# Redesigning a minibinder for Leptospira Prp

The target was the ribosomal processing cysteine protease Prp from Leptospira.

Target sequence: MIYSKIFKDLGGKIAGIQLEGHSPRDHGLSGENLLCAGVSTLVQSAHSYLASQDSLESEAKRDGYLEFFVKSNQREALQSLLSMVEFGLKSLAHSHSEAISIRDEILKG

Starting binder sequence: SEEEEEAIEEGKKFAKKLFKKLKKMEGMSEEEAEEVEEEIDEDQEKFAKKSPKALIYAMATLIYFLLNA

Folding the sequences together gives this model.
Amino acid sequence: MIYSKIFKDLGGKIAGIQLEGHSPRDHGLSGENLLCAGVSTLVQSAHSYLASQDSLESEAKRDGYLEFFVKSNQREALQSLLSMVEFGLKSLAHSHSEAISIRDEILKG
Amino acid sequence: SEEEEEAIEEGKKFAKKLFKKLKKMEGMSEEEAEEVEEEIDEDQEKFAKKSPKALIYAMATLIYFLLNA
Repeated sequence: MIYSKIFKDLGGKIAGIQLEGHSPRDHGLSGENLLCAGVSTLVQSAHSYLASQDSLESEAKRDGYLEFFVKSNQREALQSLLSMVEFGLKSLAHSHSEAISIRDEILKG
Repeated sequence: SEEEEEAIEEGKKFAKKLFKKLKKMEGMSEEEAEEVEEEIDEDQEKFAKKSPKALIYAMATLIYFLLNA
């Protein structure tokens, strides 16, 4: 089961993304393996871009776990990218509710 | 515009490359899959230097491929 959180600030802007259980090696079968690898690639593409722009406030990364937060003064400018990732994750979760669970989490500050 | 069309084509091309590699991994040993993952990471790092619009089109295209797989 893949779990994801979309962190949002009080203004409704995406502030960060968490993904866990997305290692392709953990799922085994080809159908689940492609989904896990695809979800991983989608989120990691965003992470790579944000890193290249020095836009990450913080991150935690280990096998099958990735979490990152975007610098608050850059969040507004990055919403088009972040909302595409949100759309992809939520669309895949809707199609594969047995394999992906996603929810929003509101940050208080 | 010609710039927007170029960004769309770059994004589609990148997404096709990524999806092909993701599908190829399905039949691989763990060691072989790690090499493909490294190739994907390198490809992502290079593509991250392109316009954010091209990246968004690549994401949209990849999402489409995954939804239809």

All structures and binding effects here were predicted by models, so experiments might show something different.

## 1. Positions 62 and 66

The first candidate put tyrosine in place of Leu62 and methionine in place of Leu66, both in the binder's third helix. Leu62 had grazed target Gly38 and Thr41, while Leu66 lay against target Leu34, Gly38 and Leu92. The predicted verdict was a greatly impaired binder, so the starting design remained the baseline.

Tyr62 hydrogen-bonded to the backbone of target Leu34, and Met66 traded target Gly38 for Leu35. Binder Lys23 and Glu26 lost their hold on target Leu34, suggesting that fitting the new pair disturbed its neighbours.

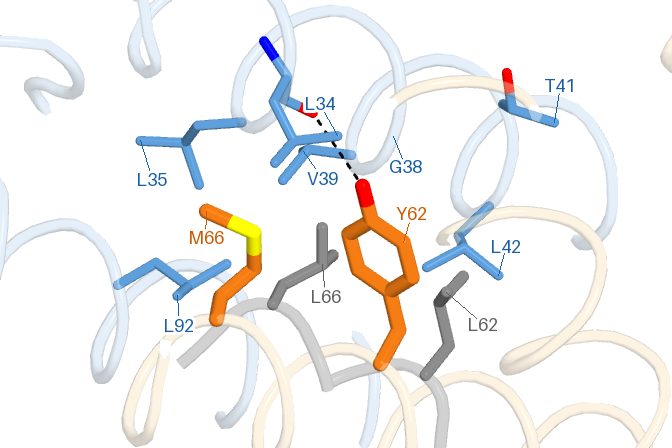
Tyrosine in place of Leu62 and methionine in place of Leu66 near target Leu34, Gly38 and Leu92, with old side chains gray, new ones orange and target residues blue. Here and below, any dashes link polar atoms that lie close in one sampled model; the discussion ignores those that don't recur across predictions.

## 2. Positions 59 and 60

Next came leucine in place of Met59 and isoleucine in place of Ala60. From the third helix, Met59 had reached target Leu42, Ser45, Ala46, Leu81, Met84 and Val85, while Ala60 met target Met84. Once both were changed, the binder was predicted to bind far more loosely.

Leu59 kept only target Leu42 and Met84, and Ile60 found no new partner. Branched leucine probably could not match methionine's flexible reach.

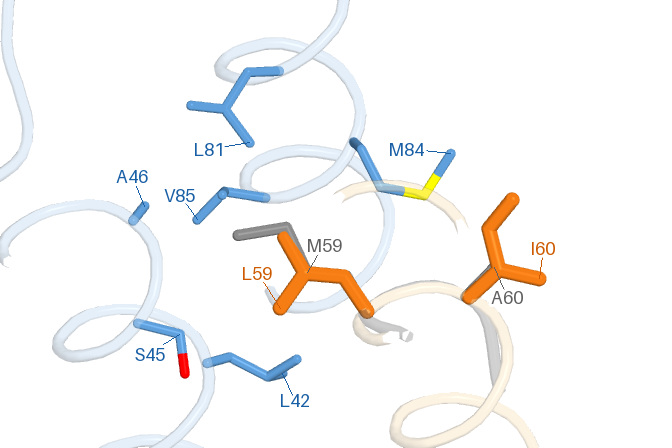
Leucine in place of Met59 and isoleucine in place of Ala60, with target Leu42, Leu81 and Met84.

## 3. Positions 55 and 62

This candidate carried methionine in place of Leu55 and phenylalanine in place of Leu62. Leu55, early in the third helix, had rested on target Tyr49 and Leu81; Leu62 only skimmed the target. The variant was expected to bind more avidly, and it became the baseline.

Met55 kept the same partners, while Phe62 settled against target Gly38, Thr41 and Leu42. Glycine has no side chain, so the ring plausibly filled room that leucine had left, although either substitution could have contributed.

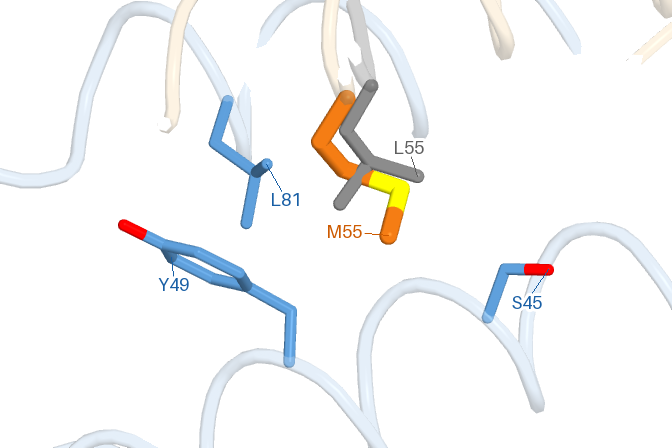
Methionine in place of Leu55, with target Ser45, Tyr49 and Leu81.

## 4. Positions 62 and 66

Alanine went in place of Phe62 and glycine in place of Leu66, residues that together covered target Gly38, Thr41, Leu42 and Leu92. In the prediction, this binder engaged the target far less tightly than the baseline.

No reliable bound arrangement emerged. Removing so much nonpolar surface was a likely cause, and glycine may also have loosened the helix.

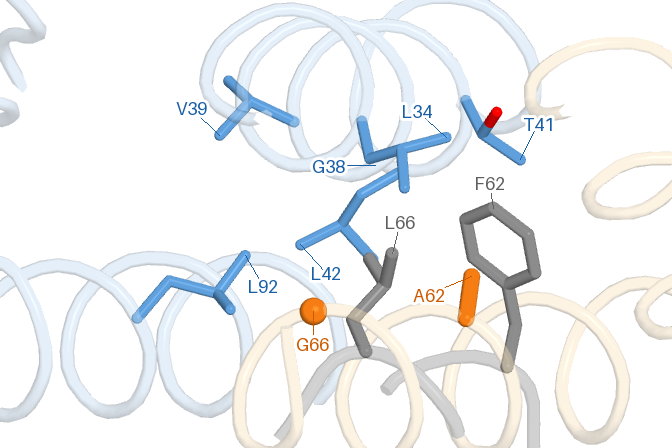
Alanine in place of Phe62 and glycine in place of Leu66, with target Gly38, Leu42 and Leu92.

## 5. Positions 66 and 67

Here the binder had phenylalanine in place of Leu66 and lysine in place of Leu67. Leu66 had touched target Gly38 and Leu92, and Leu67 target Ser91 and Leu92. The change sharply decreased predicted affinity.

The binder shifted: Phe66 lay on target Leu34 and Leu35, Lys67 found no lasting partner, and binder Gln44 lost its hydrogen bonds to target Thr41 and Ser45. The patch around target Leu92 seemed ill suited to added bulk, charge or both.

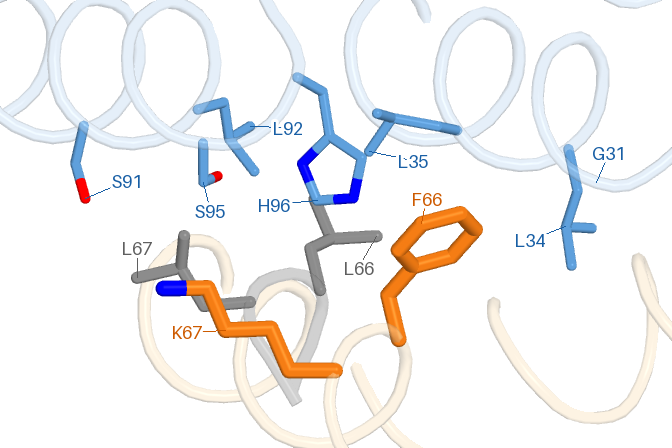
Phenylalanine in place of Leu66 and lysine in place of Leu67, with target Leu34, Leu35, Ser91 and Leu92.

## 6. Positions 23 and 55

Leucine in place of Lys23, in the first helix, accompanied leucine in place of Met55. Lys23 had leaned on target Leu34, and Met55 on target Tyr49 and Leu81. The computed verdict was a much poorer binder.

Both leucines kept those partners, but binder Phe62 lost target Leu42 and binder Ile63 lost target Phe87. The local contacts did not explain so large a drop.

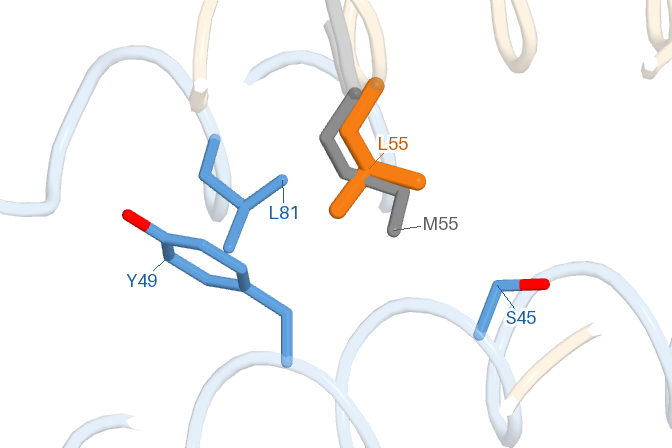
Leucine in place of Met55, with target Ser45, Tyr49 and Leu81.

## 7. Positions 23 and 52

This candidate put valine in place of Lys23, beside target Leu34, and isoleucine in place of Pro52, which brushed target Tyr49. With both installed, predicted binding was far looser.

The binder could not be placed with confidence. Both newcomers branch close to the backbone, and proline often suits the start of a helix, as at position 52, so the binder's own shape may have suffered.

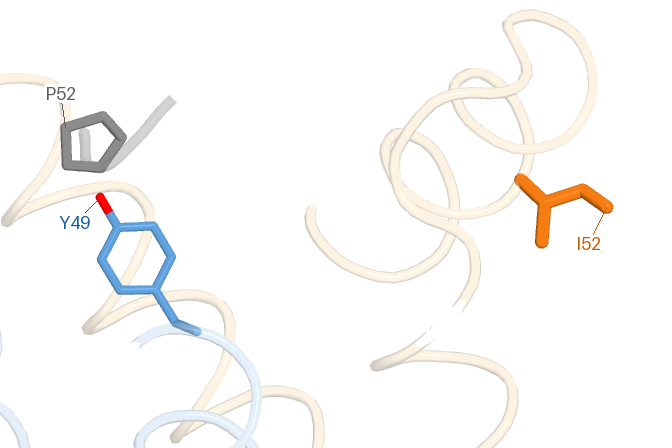
Isoleucine in place of Pro52 beside target Tyr49, with the variant laid onto the earlier design's pose.

## 8. Positions 48 and 63

Asparagine went in place of Ala48 and valine in place of Ile63. Ala48, in the second helix, had touched target Ser48 and made a backbone hydrogen bond to target Ser52. Ile63 sat among target Leu42, Met84, Phe87 and Gly88. The candidate was expected to bind far less avidly than the baseline.

Asn48 hydrogen-bonded to target Ser48 and Gln53, but Val63 fell short of target Phe87, and binder Gln44 lost its bond to target Thr41. The new polar contacts apparently could not offset the losses.

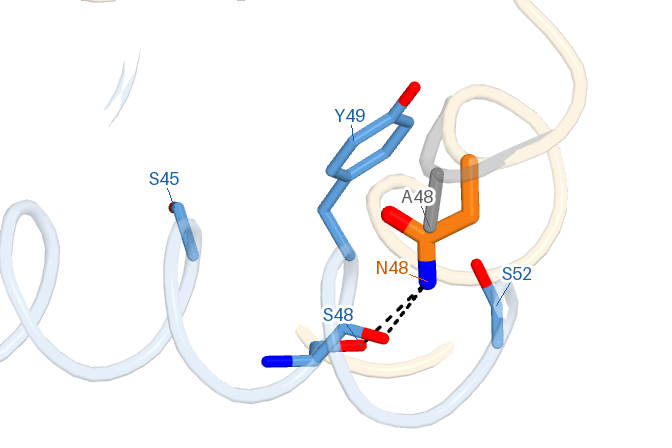
Asparagine in place of Ala48, with target Ser48, Tyr49 and Ser52.

## 9. Positions 26 and 65

Next were glutamine in place of Glu26 and tyrosine in place of Phe65. Glu26, in the loop after the first helix, had hardly reached target Leu34, and Phe65 had no consistent target partner. The modelled binder engaged the target more tightly, and both substitutions joined the baseline.

Gln26 nestled against target Asn33 and Leu34 and hydrogen-bonded to the latter's backbone, while Tyr65 stayed out of steady contact. A neutral amide is easier to bury than a carboxylate and can donate hydrogen bonds, which may explain the gain, though an indirect effect of Tyr65 remained possible.

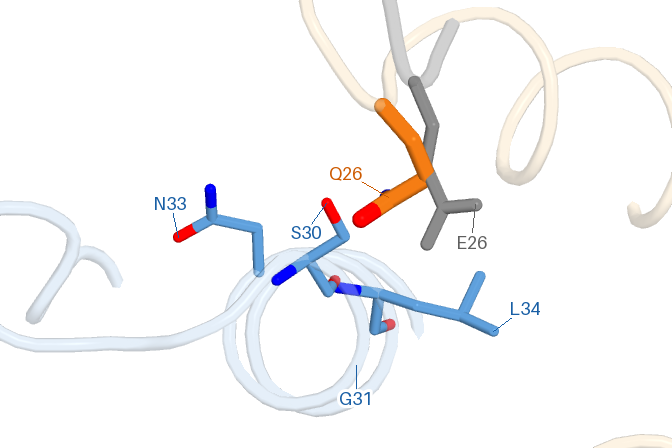
Glutamine in place of Glu26, with target Asn33 and Leu34.

## 10. Positions 18 and 60

Isoleucine in place of Leu18, in the first helix, came with methionine in place of Ala60. The old residues had lightly touched target Thr41 and Met84, respectively. Predicted affinity was about unchanged, and the baseline stood.

Ile18 remained marginal, while Met60 pressed more fully on target Met84, apparently to little net benefit.

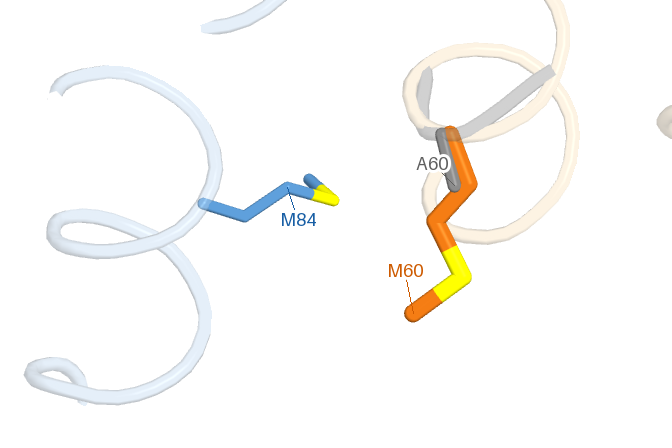
Methionine in place of Ala60, with target Met84.

## 11. Positions 59 and 60

This candidate paired glutamine in place of Met59 with methionine in place of Ala60. Met59 had contacted target Ser45, Ala46, Leu81 and Met84, the last also grazed by Ala60. The predicted verdict was an impaired binder.

Gln59 hydrogen-bonded to target Ser45 but gave up target Ala46 and Leu81. Met60 again met target Met84. Since it had been tolerated in the previous candidate, a polar group at position 59 was the likelier problem.

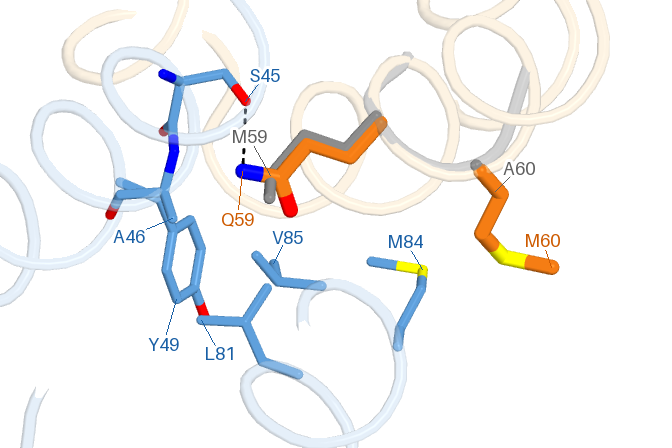
Glutamine in place of Met59 and methionine in place of Ala60, with target Ser45, Leu81 and Met84.

## 12. Positions 30 and 62

Aspartate went in place of Glu30 and leucine in place of Phe62. Glu30, in the second helix, had formed a salt bridge with target Arg25, and Phe62 covered target Gly38, Thr41 and Leu42. Once altered, the binder was predicted to bind more loosely.

Asp30 still touched target Arg25 but lost the salt bridge, and Leu62 retained only target Leu42. Reduced reach at either site could account for the decline.

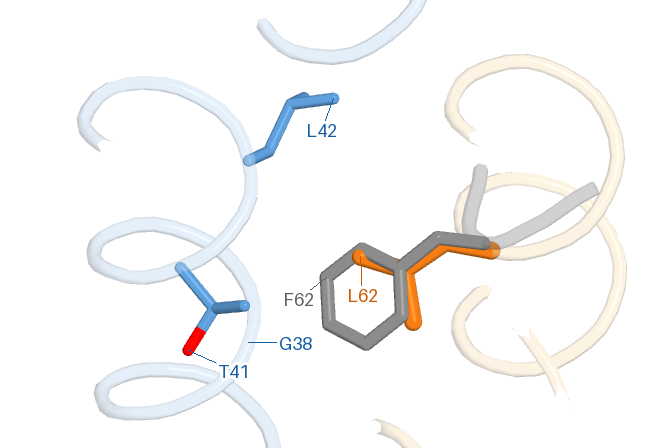
Leucine in place of Phe62, with target Gly38, Thr41 and Leu42.

## 13. Positions 48 and 59

Here methionine stood in place of Ala48, next to target Ser48, and tyrosine in place of Met59, which lay between the target helices bearing Ser45 and Met84. The binder was expected to bind far less avidly than the baseline.

There was no trustworthy pose to inspect, but crowding by either larger side chain was plausible.

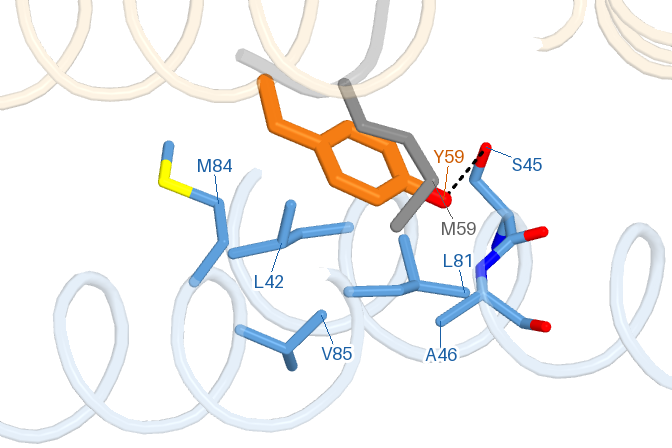
Tyrosine in place of Met59, with target Ser45, Ala46, Leu81 and Met84.

## 14. Positions 55 and 67

Arginine in place of Met55 was combined with isoleucine in place of Leu67. Met55 had lain along target Ser45 and Tyr49, and Leu67 along target Ser91 and Leu92. As modelled, this binder engaged the target much less tightly than the baseline.

Its placement was uncertain. A charge within the nonpolar face, or altered branching at position 67, may have spoiled the fit.

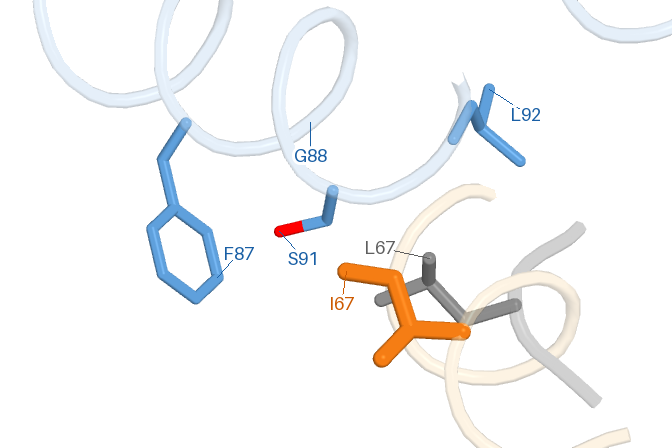
Isoleucine in place of Leu67, with target Ser91 and Leu92.

## 15. Positions 56 and 66

This candidate had asparagine in place of Ile56, which touched target Tyr49 and Leu81, and valine in place of Leu66, which touched target Gly38 and Leu92. The pair greatly decreased computed affinity.

No convincing complex formed in the model. Hydrophobic contact probably weakened near both ends of the third helix.

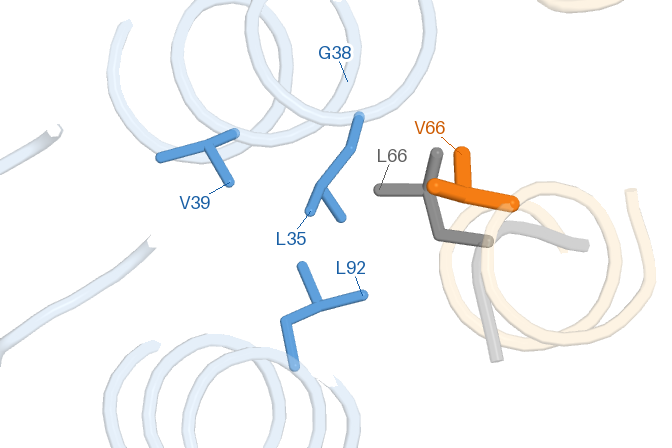
Valine in place of Leu66, with target Gly38 and Leu92.

## 16. Positions 55 and 62

Serine went in place of Met55 and threonine in place of Phe62, residues that had followed the target helix from Gly38 to Tyr49. The predicted verdict was a severely impaired binder.

Ser55 only skimmed target Ser45 and Tyr49, and Thr62 held no steady contact. Small polar side chains seemed unable to span the gap.

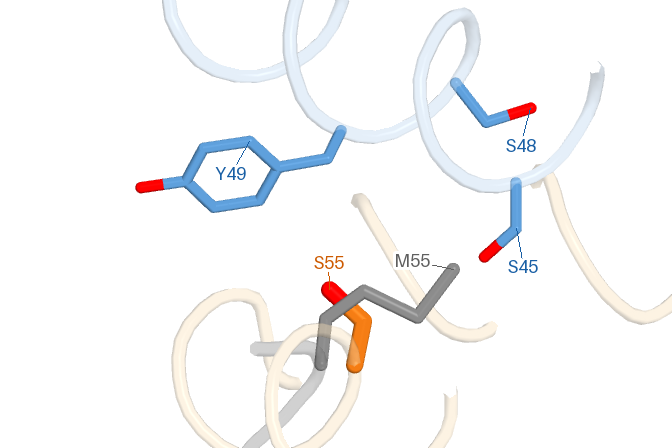
Serine in place of Met55, with target Ser45, Ser48 and Tyr49.

## 17. Positions 48 and 49

The second helix received glutamate in place of both Ala48 and Lys49. Ala48 had sat against target Ser48, while Lys49 just reached target Ser52. With these changes made, predicted binding was far looser.

The pose was unresolved, so contacts offered no explanation. Glutamate may have been too large or too charged for alanine's spot.

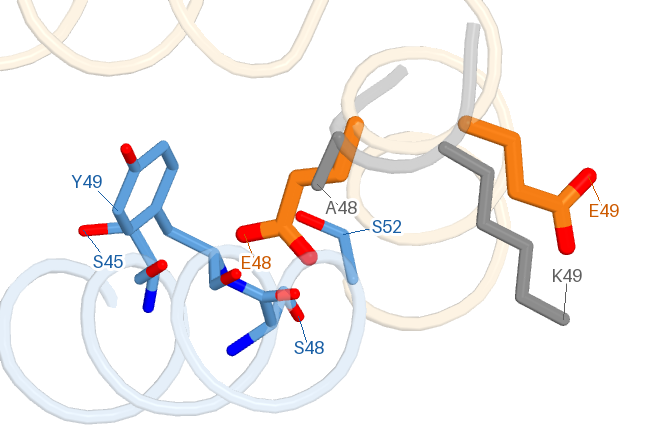
Glutamate in place of Ala48 and Lys49 near target Ser48 and Ser52, with the variant laid onto the earlier design's pose.

## 18. Positions 52 and 69

Phenylalanine in place of Pro52 came with leucine in place of Ala69, at the binder's tail. Pro52 had rested on target Tyr49, and Ala69 brushed target Leu34. The candidate was expected to bind less avidly than the baseline.

Phe52 added target Leu78, Ser80 and Leu81, and Leu69 met target Leu34 and Leu35. However, binder Met55, Ile56 and Met59 exchanged some partners, so gains at the edges may have unsettled the centre.

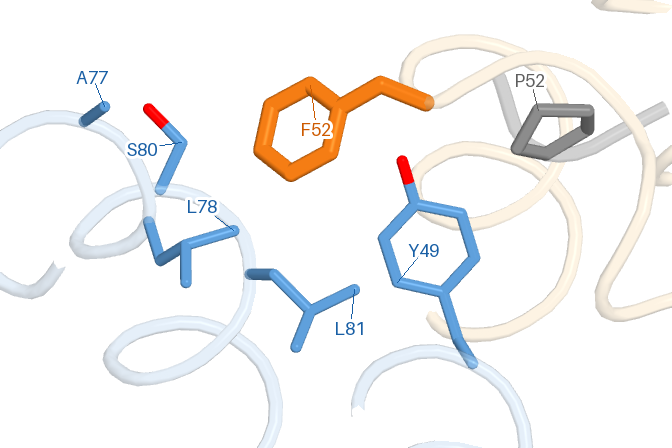
Phenylalanine in place of Pro52 near target Tyr49, Leu78, Ser80 and Leu81, with the old binder laid onto the new pose.

## What this target wants from a binder

The best design was candidate 9, which carried Gln26, Met55, Phe62 and Tyr65 and was predicted to bind far better than the start.

Final binder sequence: SEEEEEAIEEGKKFAKKLFKKLKKMQGMSEEEAEEVEEEIDEDQEKFAKKSPKAMIYAMATFIYYLLNA

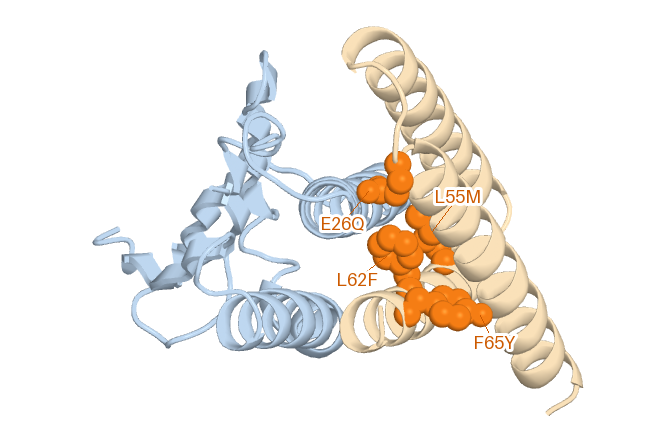
The final complex, with the target pale blue, the binder pale orange and side chains that differ from the start as orange spheres.

The predictions favored a closely fitted, nonpolar face on the binder's third helix. Met55 and Ile56 covered target Tyr49, flexible Met59 reached between target Ala46 and Met84, and aromatic Phe62 lay over target Gly38. Ile63 met target Leu42 and Gly88, while Leu66 and Leu67 shared target Leu92.

Around that face, the favored design kept a small Ala48 and well-placed polar groups. Binder Gln26 and Gln44 hydrogen-bonded to the target backbone at Leu34 and Thr41, and binder Glu30 and Asp41 formed salt bridges with target Arg25 and Lys61.

Because substitutions came in pairs, individual preferences remained inferences. Overall, the predictions argued against shrinking the central side chains, making them polar or charged, or adding bulk at binder positions 48, 52, 59 and 66. Extra contacts alone did not ensure better predicted binding.